Biochemist: The target is a GST N-terminal domain-containing protein from Pseudomonadota.

Target sequence: MKWFFKTFFKTLRIVMTPFMLLWEMVTTPKGVVRQPQAQRLVDQQCQNLALYQFKTCPFCIKVRRELSRLSLDIALLDAQKQPQNREALLQGGGRIKVPCLKITDEQGNIQWMYESSDIIQYLHGRFA

Starting binder sequence: SRILAEVKQLRITHKTVVRIARRFLESGELSEKQVATALITHIILQIFIIMNLEEEIPRNAGKMSPEEIREALRAIRIAERERKEPFDWAMSQ

A model of the two together, with the target as the first chain:
Amino acid sequence: MKWFFKTFFKTLRIVMTPFMLLWEMVTTPKGVVRQPQAQRLVDQQCQNLALYQFKTCPFCIKVRRELSRLSLDIALLDAQKQPQNREALLQGGGRIKVPCLKITDEQGNIQWMYESSDIIQYLHGRFA
Amino acid sequence: SRILAEVKQLRITHKTVVRIARRFLESGELSEKQVATALITHIILQIFIIMNLEEEIPRNAGKMSPEEIREALRAIRIAERERKEPFDWAMSQ
């Protein structure tokens, strides 16, 4: 029984991960189409945003899909495999939790927004 | 509605899985890493199902009342939120 639980869930996780990533790739919707000047302004604003995320985290997948729906070109920072990103997230935001949206204002002040639902609500309020 | 019923069943299933995981940790039959792997696997599958149910709502909006839509979306948000803390714990193991 214990050996079956150990092996089964480990194997299932390994098999499921590529299917989840393939599902994301295939099913991500085409985003909104803006006038070129409006999209250029949005792109400029996205330069001050970065998303700390794990590639295989389903909560991060949900945020990435929303970025696509809103046609937002925001930097995706790997906090799983890149130690410098993990350290920045810990020191700046206080916790190594993903997803986390790093928001830099014009004065260089940084807000660290955790929770996928809050991030999605913020992005909709700003860019929808 | 079918979507709301399925989300409610997923919530019941999640409570059962968390209870089982806690029992294994307390008994020492499985290590924290082993329980974490099982939780990660379960939560990934469950969030995948929830995302697909959420995508079904606009496709079935003509068959649902506005109240049914609001209830389904609320249940979806709660189901997602309750999985986040166990997922974060599991990923830290």
């Amino acid at each position: 029984m214990k050996w079956f639980f150990k092996t089964f869930f480990k194997t299932l996780r390994i098999v499921m991960t590529p299917f989840m990533l393939l599902w994301e790739m295939v099913t991500t919707p085409k985003g909104v189409v803006r006038q070129p000047q409006a999209q250029r302004l949005v792109d400029q604003q996205c330069q001050n945003l970065a998303l700390y995320q794990f590639k295989t985290c389903p909560f991060c997948i949900k945020v990435r899909r929303e970025l696509s729906r809103l046609s937002l070109d925001i930097a995706l920072l790997d906090a799983q495999k890149q130690p410098q990103n993990r350290e920045a997230l810990l020191q700046g935001g206080g916790r190594i939790k993903v997803p986390c949206l790093k928001i830099t204002d014009e004065q260089g002040n940084i807000q660290w927004m955790y929770e996928s639902s809050d991030i999605i609500q913020y992005l909709h309020g700003r860019f929808a | 509605s079918r979507i709301l019923a399925e989300v409610k069943q997923l919530r019941i299933t999640h409570k059962t899985v968390v209870r089982i995981a806690r029992r294994f940790l307390e008994s020492g039959e499985l290590s924290e890493k082993q329980v974490a792997t099982a939780l990660i696997t379960h939560i990934i599958l469950q969030i995948f199902i929830i995302m697909n149910l959420e995508e079904e709502i606009p496709r079935n909006a003509g068959k649902m009342s506005p109240e049914e839509i609001r209830e389904a979306l609320r249940a979806i948000r709660i189901a997602e939120r309750e999985r986040k803390e166990p997922f974060d714990w599991a990923m830290s193991q």

Structural biologist: The structures and binding changes are all computed predictions, not measurements.

Biochemist: Would one expect the binder carrying L30D and L45P to bind less well than the starting design?

Structural biologist: Yes, far weaker binding is predicted. Binder L30 lies in a loop against target K2 and K6, while L45, in helix 2, meets target M16. The variant cannot be placed reliably, so its contacts are unknown. Proline may disrupt the helix and aspartate may spoil the loop's packing, but their effects cannot be separated.

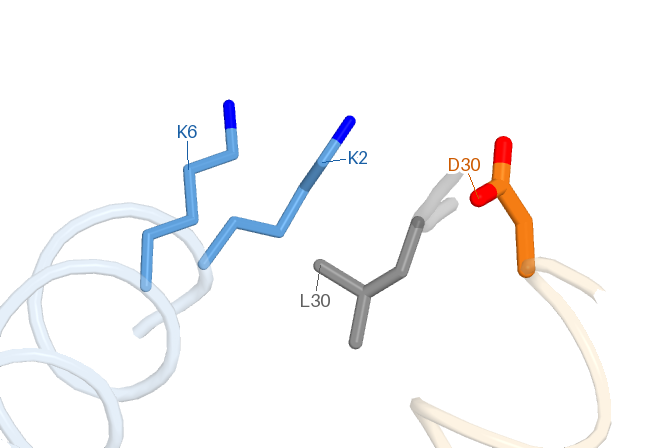
L30D near target K2 and K6, overlaid on the earlier pose, with the old side chain gray, the new one orange and target residues blue. Throughout, dashed lines are the polar contacts of just the one model drawn; the discussion ignores those that don't recur across predictions.

Biochemist: Does predicted binding survive F48D and K84R intact?

Structural biologist: No, it is expected to weaken sharply. Binder F48 in helix 2 rests against target W23, and K84 in helix 3 touches target F59 and hydrogen-bonds to the V98 backbone. No dependable arrangement emerges for the variant. Burying a charge beside tryptophan could be costly, though the arginine may also contribute.

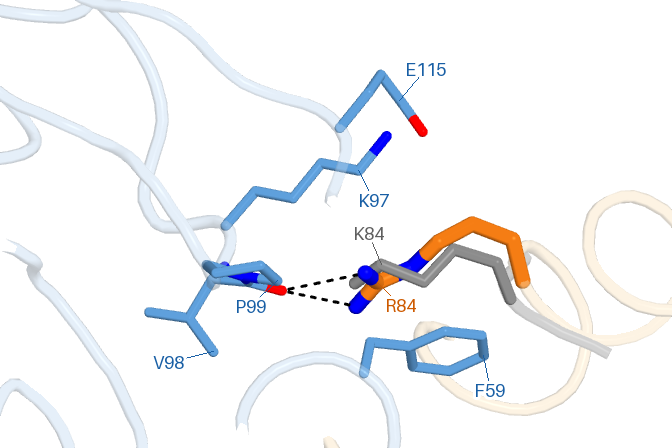
K84R with target F59, K97, V98, P99 and E115.

Biochemist: Are E29W and M91R together favourable or unfavourable for binding?

Structural biologist: Unfavourable, by prediction. Binder loop position 29 keeps its backbone hydrogen bond to target K2 but stops packing against it. In helix 3, R91 touches target F54 as methionine did, but brings positive charge near target R13. Lost packing and repulsion may outweigh a new contact between binder T37 and target F9.

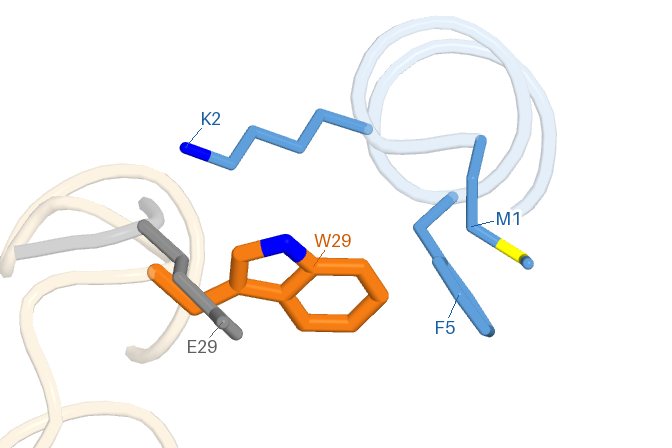
E29W beside target M1, K2 and F5.

Biochemist: Is the D88W variant expected to bind the target less well?

Structural biologist: Yes, much weaker binding is predicted. Binder D88, in helix 3, lies against target K97 and forms a salt bridge with it. Tryptophan removes the charge and adds considerable bulk. Either could matter, since the variant's position on the target is uncertain.

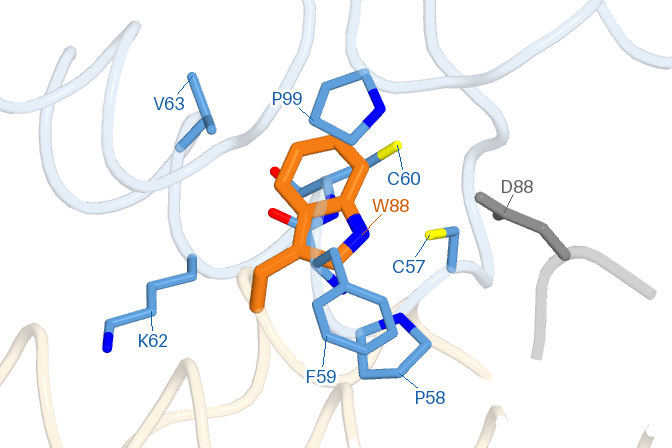
D88W overlaid on the earlier pose, with target residues including C57, P58 and F59.

Biochemist: Does binding hold up in the prediction with L45M and E54R?

Structural biologist: No, modelled binding weakens. In helix 2, binder position 45 shifts from target M16 to L12. Position 54 loses its salt bridge to target K62, and the arginine finds no lasting partner. Reversing the charge near a lysine is a plausible cause, although this trial does not isolate it.

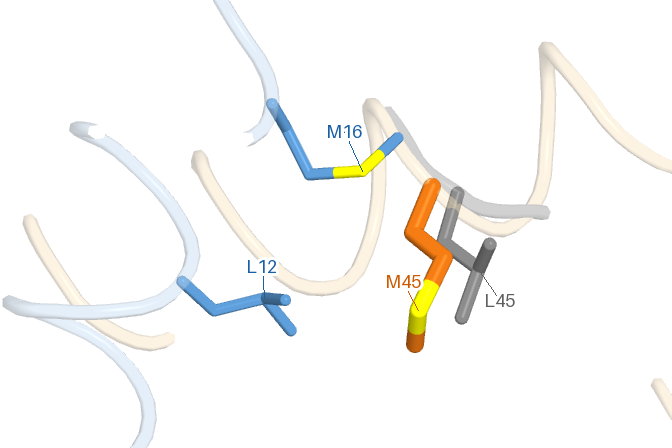
L45M with target L12 and M16.

Biochemist: Is I44M favourable or unfavourable for binding?

Structural biologist: It is predicted to be favourable, and gives the best design so far. Binder I44, in helix 2, touches target M20 and P58. Methionine keeps both and adds target M16, suggesting that a longer, flexible chain fits this hydrophobic patch better. Binder H42 and F48 also gain contacts with target F9 and F19, respectively, while some packing against target K2 and K10 is lost.

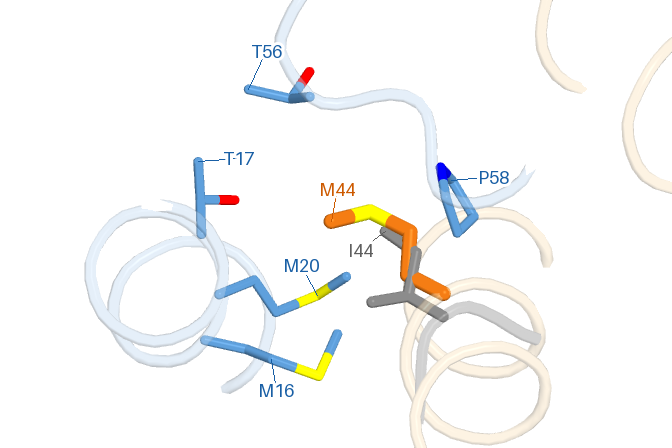
I44M among target M16, T17, M20, T56 and P58.

Biochemist: With M44 retained, would one expect the binder edit P58R to weaken binding?

Structural biologist: No, better binding is expected, and R58 is carried forward. The proline in helix 2 has no consistent target contact, whereas arginine lies against target R69 despite their like charges. Binder E29 also regains its packing against target K2. The benefit may come from added packing or from relieving the helix of a proline.

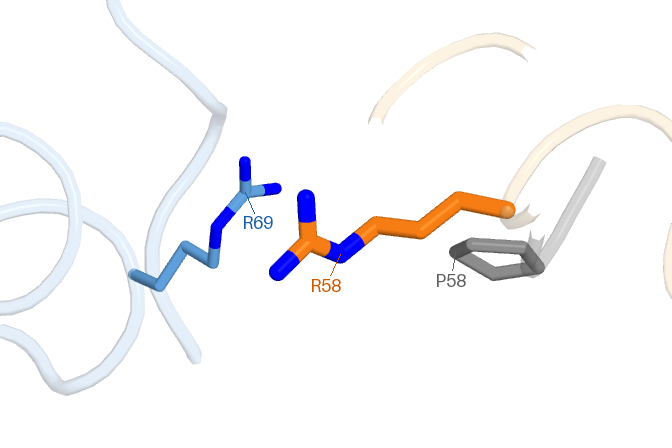
Binder P58R beside target R69.

Biochemist: Does modelled binding survive I20M and E54P intact?

Structural biologist: No, it is predicted to fall steeply. Binder position 20, in helix 1, touches target F5 with either side chain. P54 gives up the salt bridge to target K62, while binder E55 loses its bridge to target R65 and R58 leaves target R69. Proline may distort this stretch of helix 2, though I20M could share the blame.

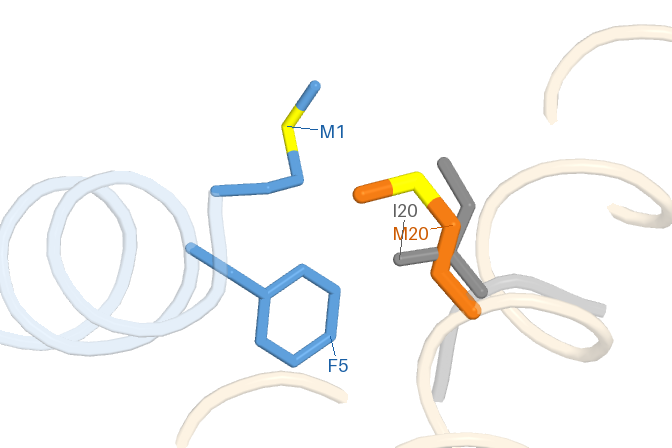
I20M with target M1 and F5.

Biochemist: How do F24I and I47G rate for binding, favourable or unfavourable?

Structural biologist: Strongly unfavourable in the prediction. Binder F24, in helix 1, covers target M1, K2 and F5, but isoleucine only grazes F5. Binder I47, in helix 2, sits against target P58 and F59, but glycine scarcely reaches P58. Other contacts rearrange, apparently without making up for the hydrophobic surface removed at both sites.

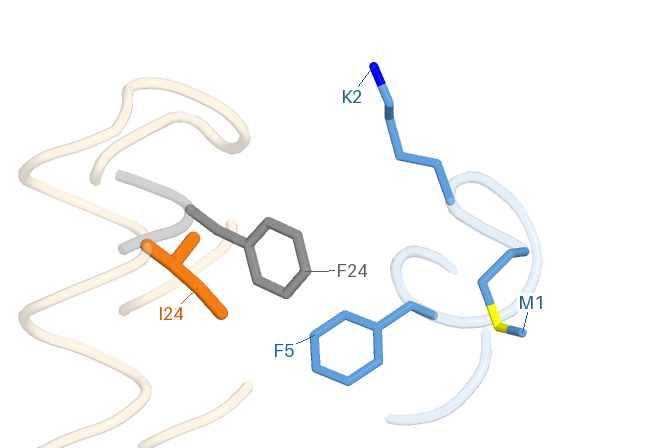
F24I with target M1, K2 and F5.

Biochemist: Would one expect the I40Q and K84F variant to bind less well than the best design so far?

Structural biologist: No, comparable binding is predicted, and neither edit is kept. In helix 2, binder Q40 preserves the packing against target R13 and adds a hydrogen bond to it. F84 still touches target F59 but loses the bond to the V98 backbone, and binder T41 loses its bond to the target F9 backbone. With some new packing elsewhere, gains and losses may cancel.

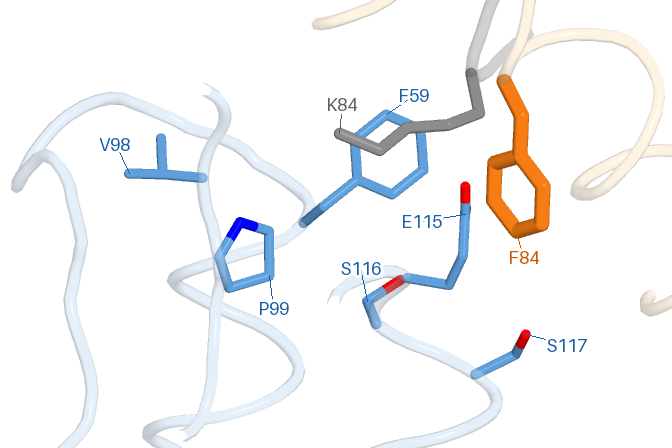
K84F with target residues including F59, V98 and E115.

Biochemist: Does predicted binding come through F24V intact?

Structural biologist: No, it is expected to weaken. Valine holds none of the ring's contacts with target M1, K2 and F5, and binder I20 also loses F5. New contacts elsewhere, including a salt bridge from binder R58 to target E66, seem insufficient to compensate. This single edit suggests that position 24 needs a large side chain to reach the target's N-terminus.

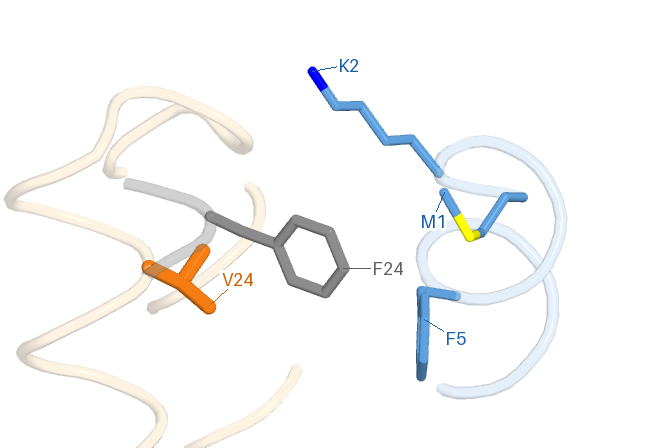
F24V near target M1, K2 and F5.

Biochemist: Is L30Y favourable or unfavourable?

Structural biologist: Unfavourable for computed binding. In the best design so far, binder L30 touches target K2, F5 and K6. Tyrosine loses K6, while binder F24 loses target M1 and K2, and binder I20 loses F5. The bigger ring may crowd this cluster, at a cost that a new hydrogen bond from binder E80 to target S116 does not repay.

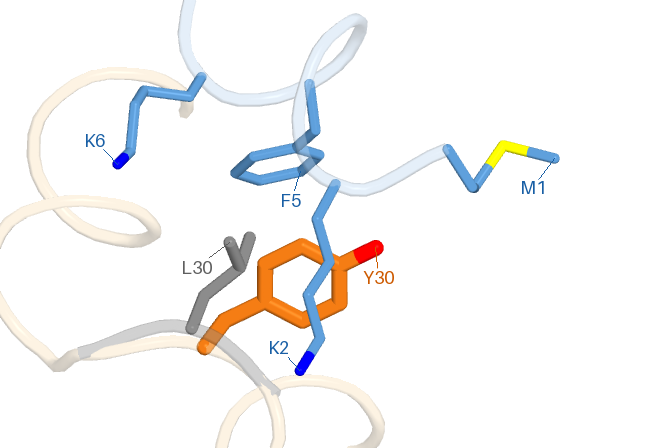
L30Y with target M1, K2, F5 and K6.

Biochemist: Would one expect Q34E with I47M to bind less well?

Structural biologist: No, one would expect better binding, and both helix 2 edits join the best design so far. Binder E34 keeps glutamine's packing against target K6 and adds a salt bridge to it. M47 touches target P58 and F59 as isoleucine did, and binder M44 picks up target M16 again. The charge pair is an appealing explanation, but neither edit is tested alone.

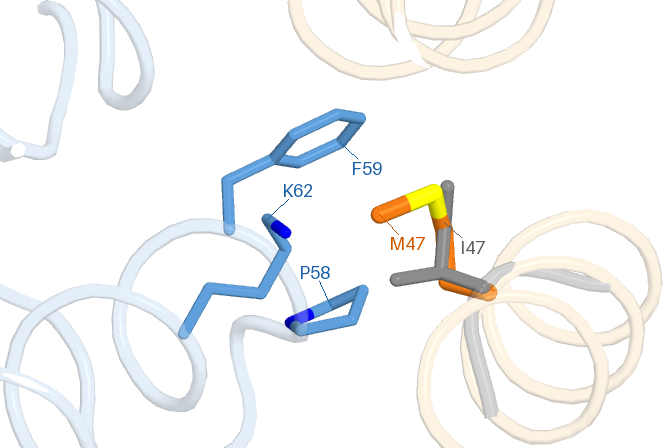
I47M beside target P58, F59 and K62.

Biochemist: Does binding survive L45F intact?

Structural biologist: Yes, it is predicted to stay about the same, so leucine remains. Both binder side chains rest against target M16. The site seems to have room for a larger hydrophobic group without rewarding it.

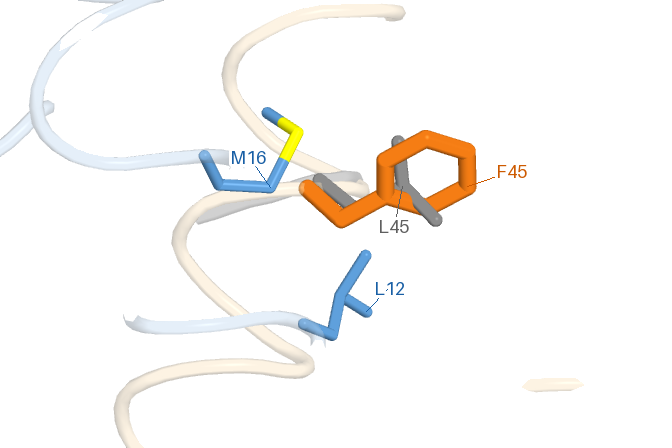
L45F with target L12 and M16.

Biochemist: Are K84I and F87Y favourable or unfavourable for binding?

Structural biologist: Neither; the pair looks neutral in the prediction and is not kept. Binder I84 retains target F59 but loses the hydrogen bond to the V98 backbone. Also in helix 3, Y87 covers target C57, P58 and F59 just as phenylalanine does. As in the trial containing K84F, that hydrogen bond appears dispensable when packing is preserved.

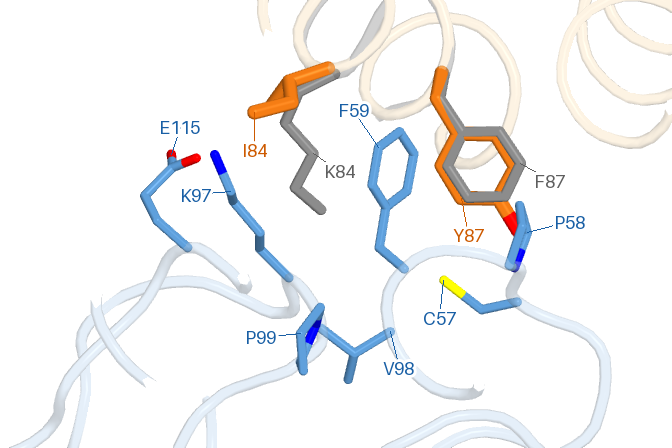
F87Y and K84I with target residues including C57, P58, F59 and V98.

Biochemist: Is the variant with A21I and R58E expected to bind less well than the best design so far?

Structural biologist: Yes, weaker binding is predicted. Binder position 21, in helix 1, only brushes target F5 either way. E58 replaces the packing against target R69 with a salt bridge, yet binder F24, H42 and F48 lose target K2, F9 and M20, respectively. Those losses may outweigh the better charge match, but the contacts do not reveal which edit causes them.

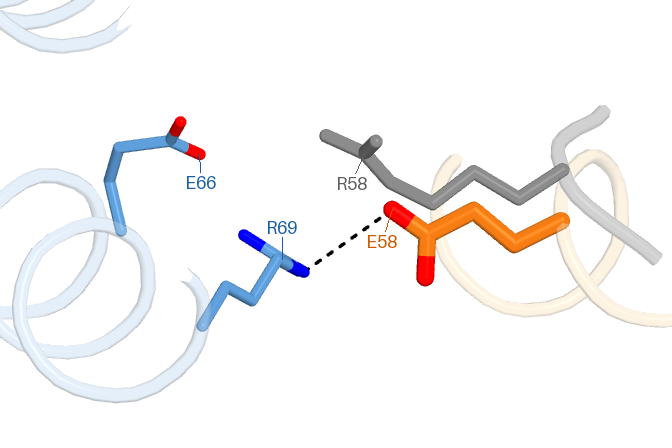
R58E with target E66 and R69.

Biochemist: Does modelled binding withstand E55G?

Structural biologist: Yes, the prediction is essentially unchanged, and E55 stays. This helix 2 glutamate forms salt bridges with target R65 and R69, whereas glycine makes no persistent contact. The bridges may contribute little overall, as is common where water competes for charged groups.

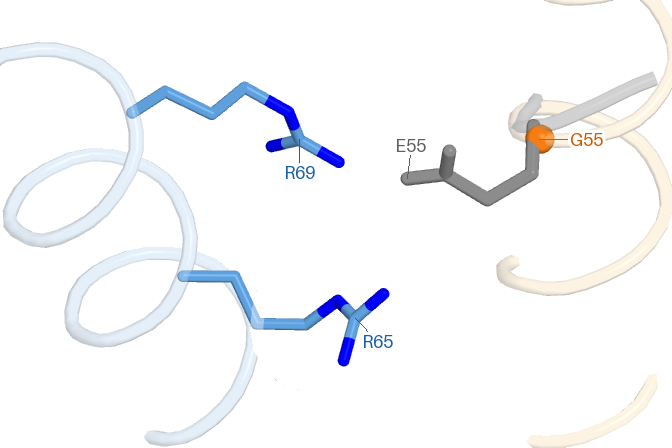
E55G near target R65 and R69.

Biochemist: Are T41G and F48N favourable or unfavourable for binding?

Structural biologist: Favourable, according to the prediction, and both are kept. In helix 2, binder T41 touches target F9, L12 and R13 and hydrogen-bonds to the F9 backbone, whereas glycine only skims that surface. N48 trades the ring's contacts with target F19, M20 and W23 for M16. Some packing on target P58 and F59 also goes, but in helix 1, binder V17 gains target F5 and F9, and A21 gains F5. Smaller side chains may let helix 1 settle closer, though neither edit can be credited alone.

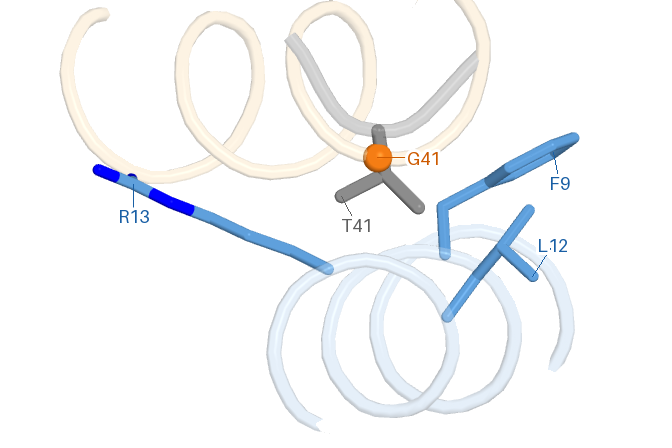
T41G with target F9, L12 and R13.

Biochemist: Which design is best overall?

Structural biologist: The one carrying Q34E, T41G, I44M, I47M, F48N and P58R. It is predicted to bind far better than the starting design, with a confidently modelled interface.

Its sequence is: SRILAEVKQLRITHKTVVRIARRFLESGELSEKEVATALIGHIMLQMNIIMNLEEEIRRNAGKMSPEEIREALRAIRIAERERKEPFDWAMSQ

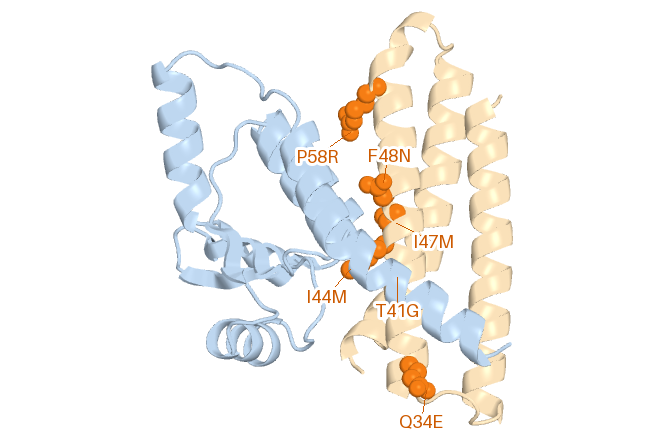
The whole final complex, with the target pale blue, the binder pale orange and side chains that differ from the start as orange spheres.

Biochemist: What does this target want from a binder?

Structural biologist: The predictions favour broad hydrophobic packing flanked by charge pairs. Binder V17, I20, A21, F24 and L30 gather around target F5, with phenylalanine preferred to valine at 24 and leucine to tyrosine at 30. Target M16 and M20 suit methionine at binder position 44, with leucine or phenylalanine next door at 45. Target P58 and F59 take binder M47 and an aromatic ring at 87. More bulk is not always better, since glycine at 41 and asparagine at 48 are favoured as a pair.

The favoured designs also place binder E34, E54 and D88 at target K6, K62 and K97, although only D88 is tested alone. Arginine beats proline at binder position 58, while E55's salt bridges and K84's hydrogen bond look optional. The predictions argue against tryptophan at 88 and, with the caution due to paired edits, against proline at 45 or 54, glycine at 47, aspartate at 30 or 48, and arginine at 54 or 91.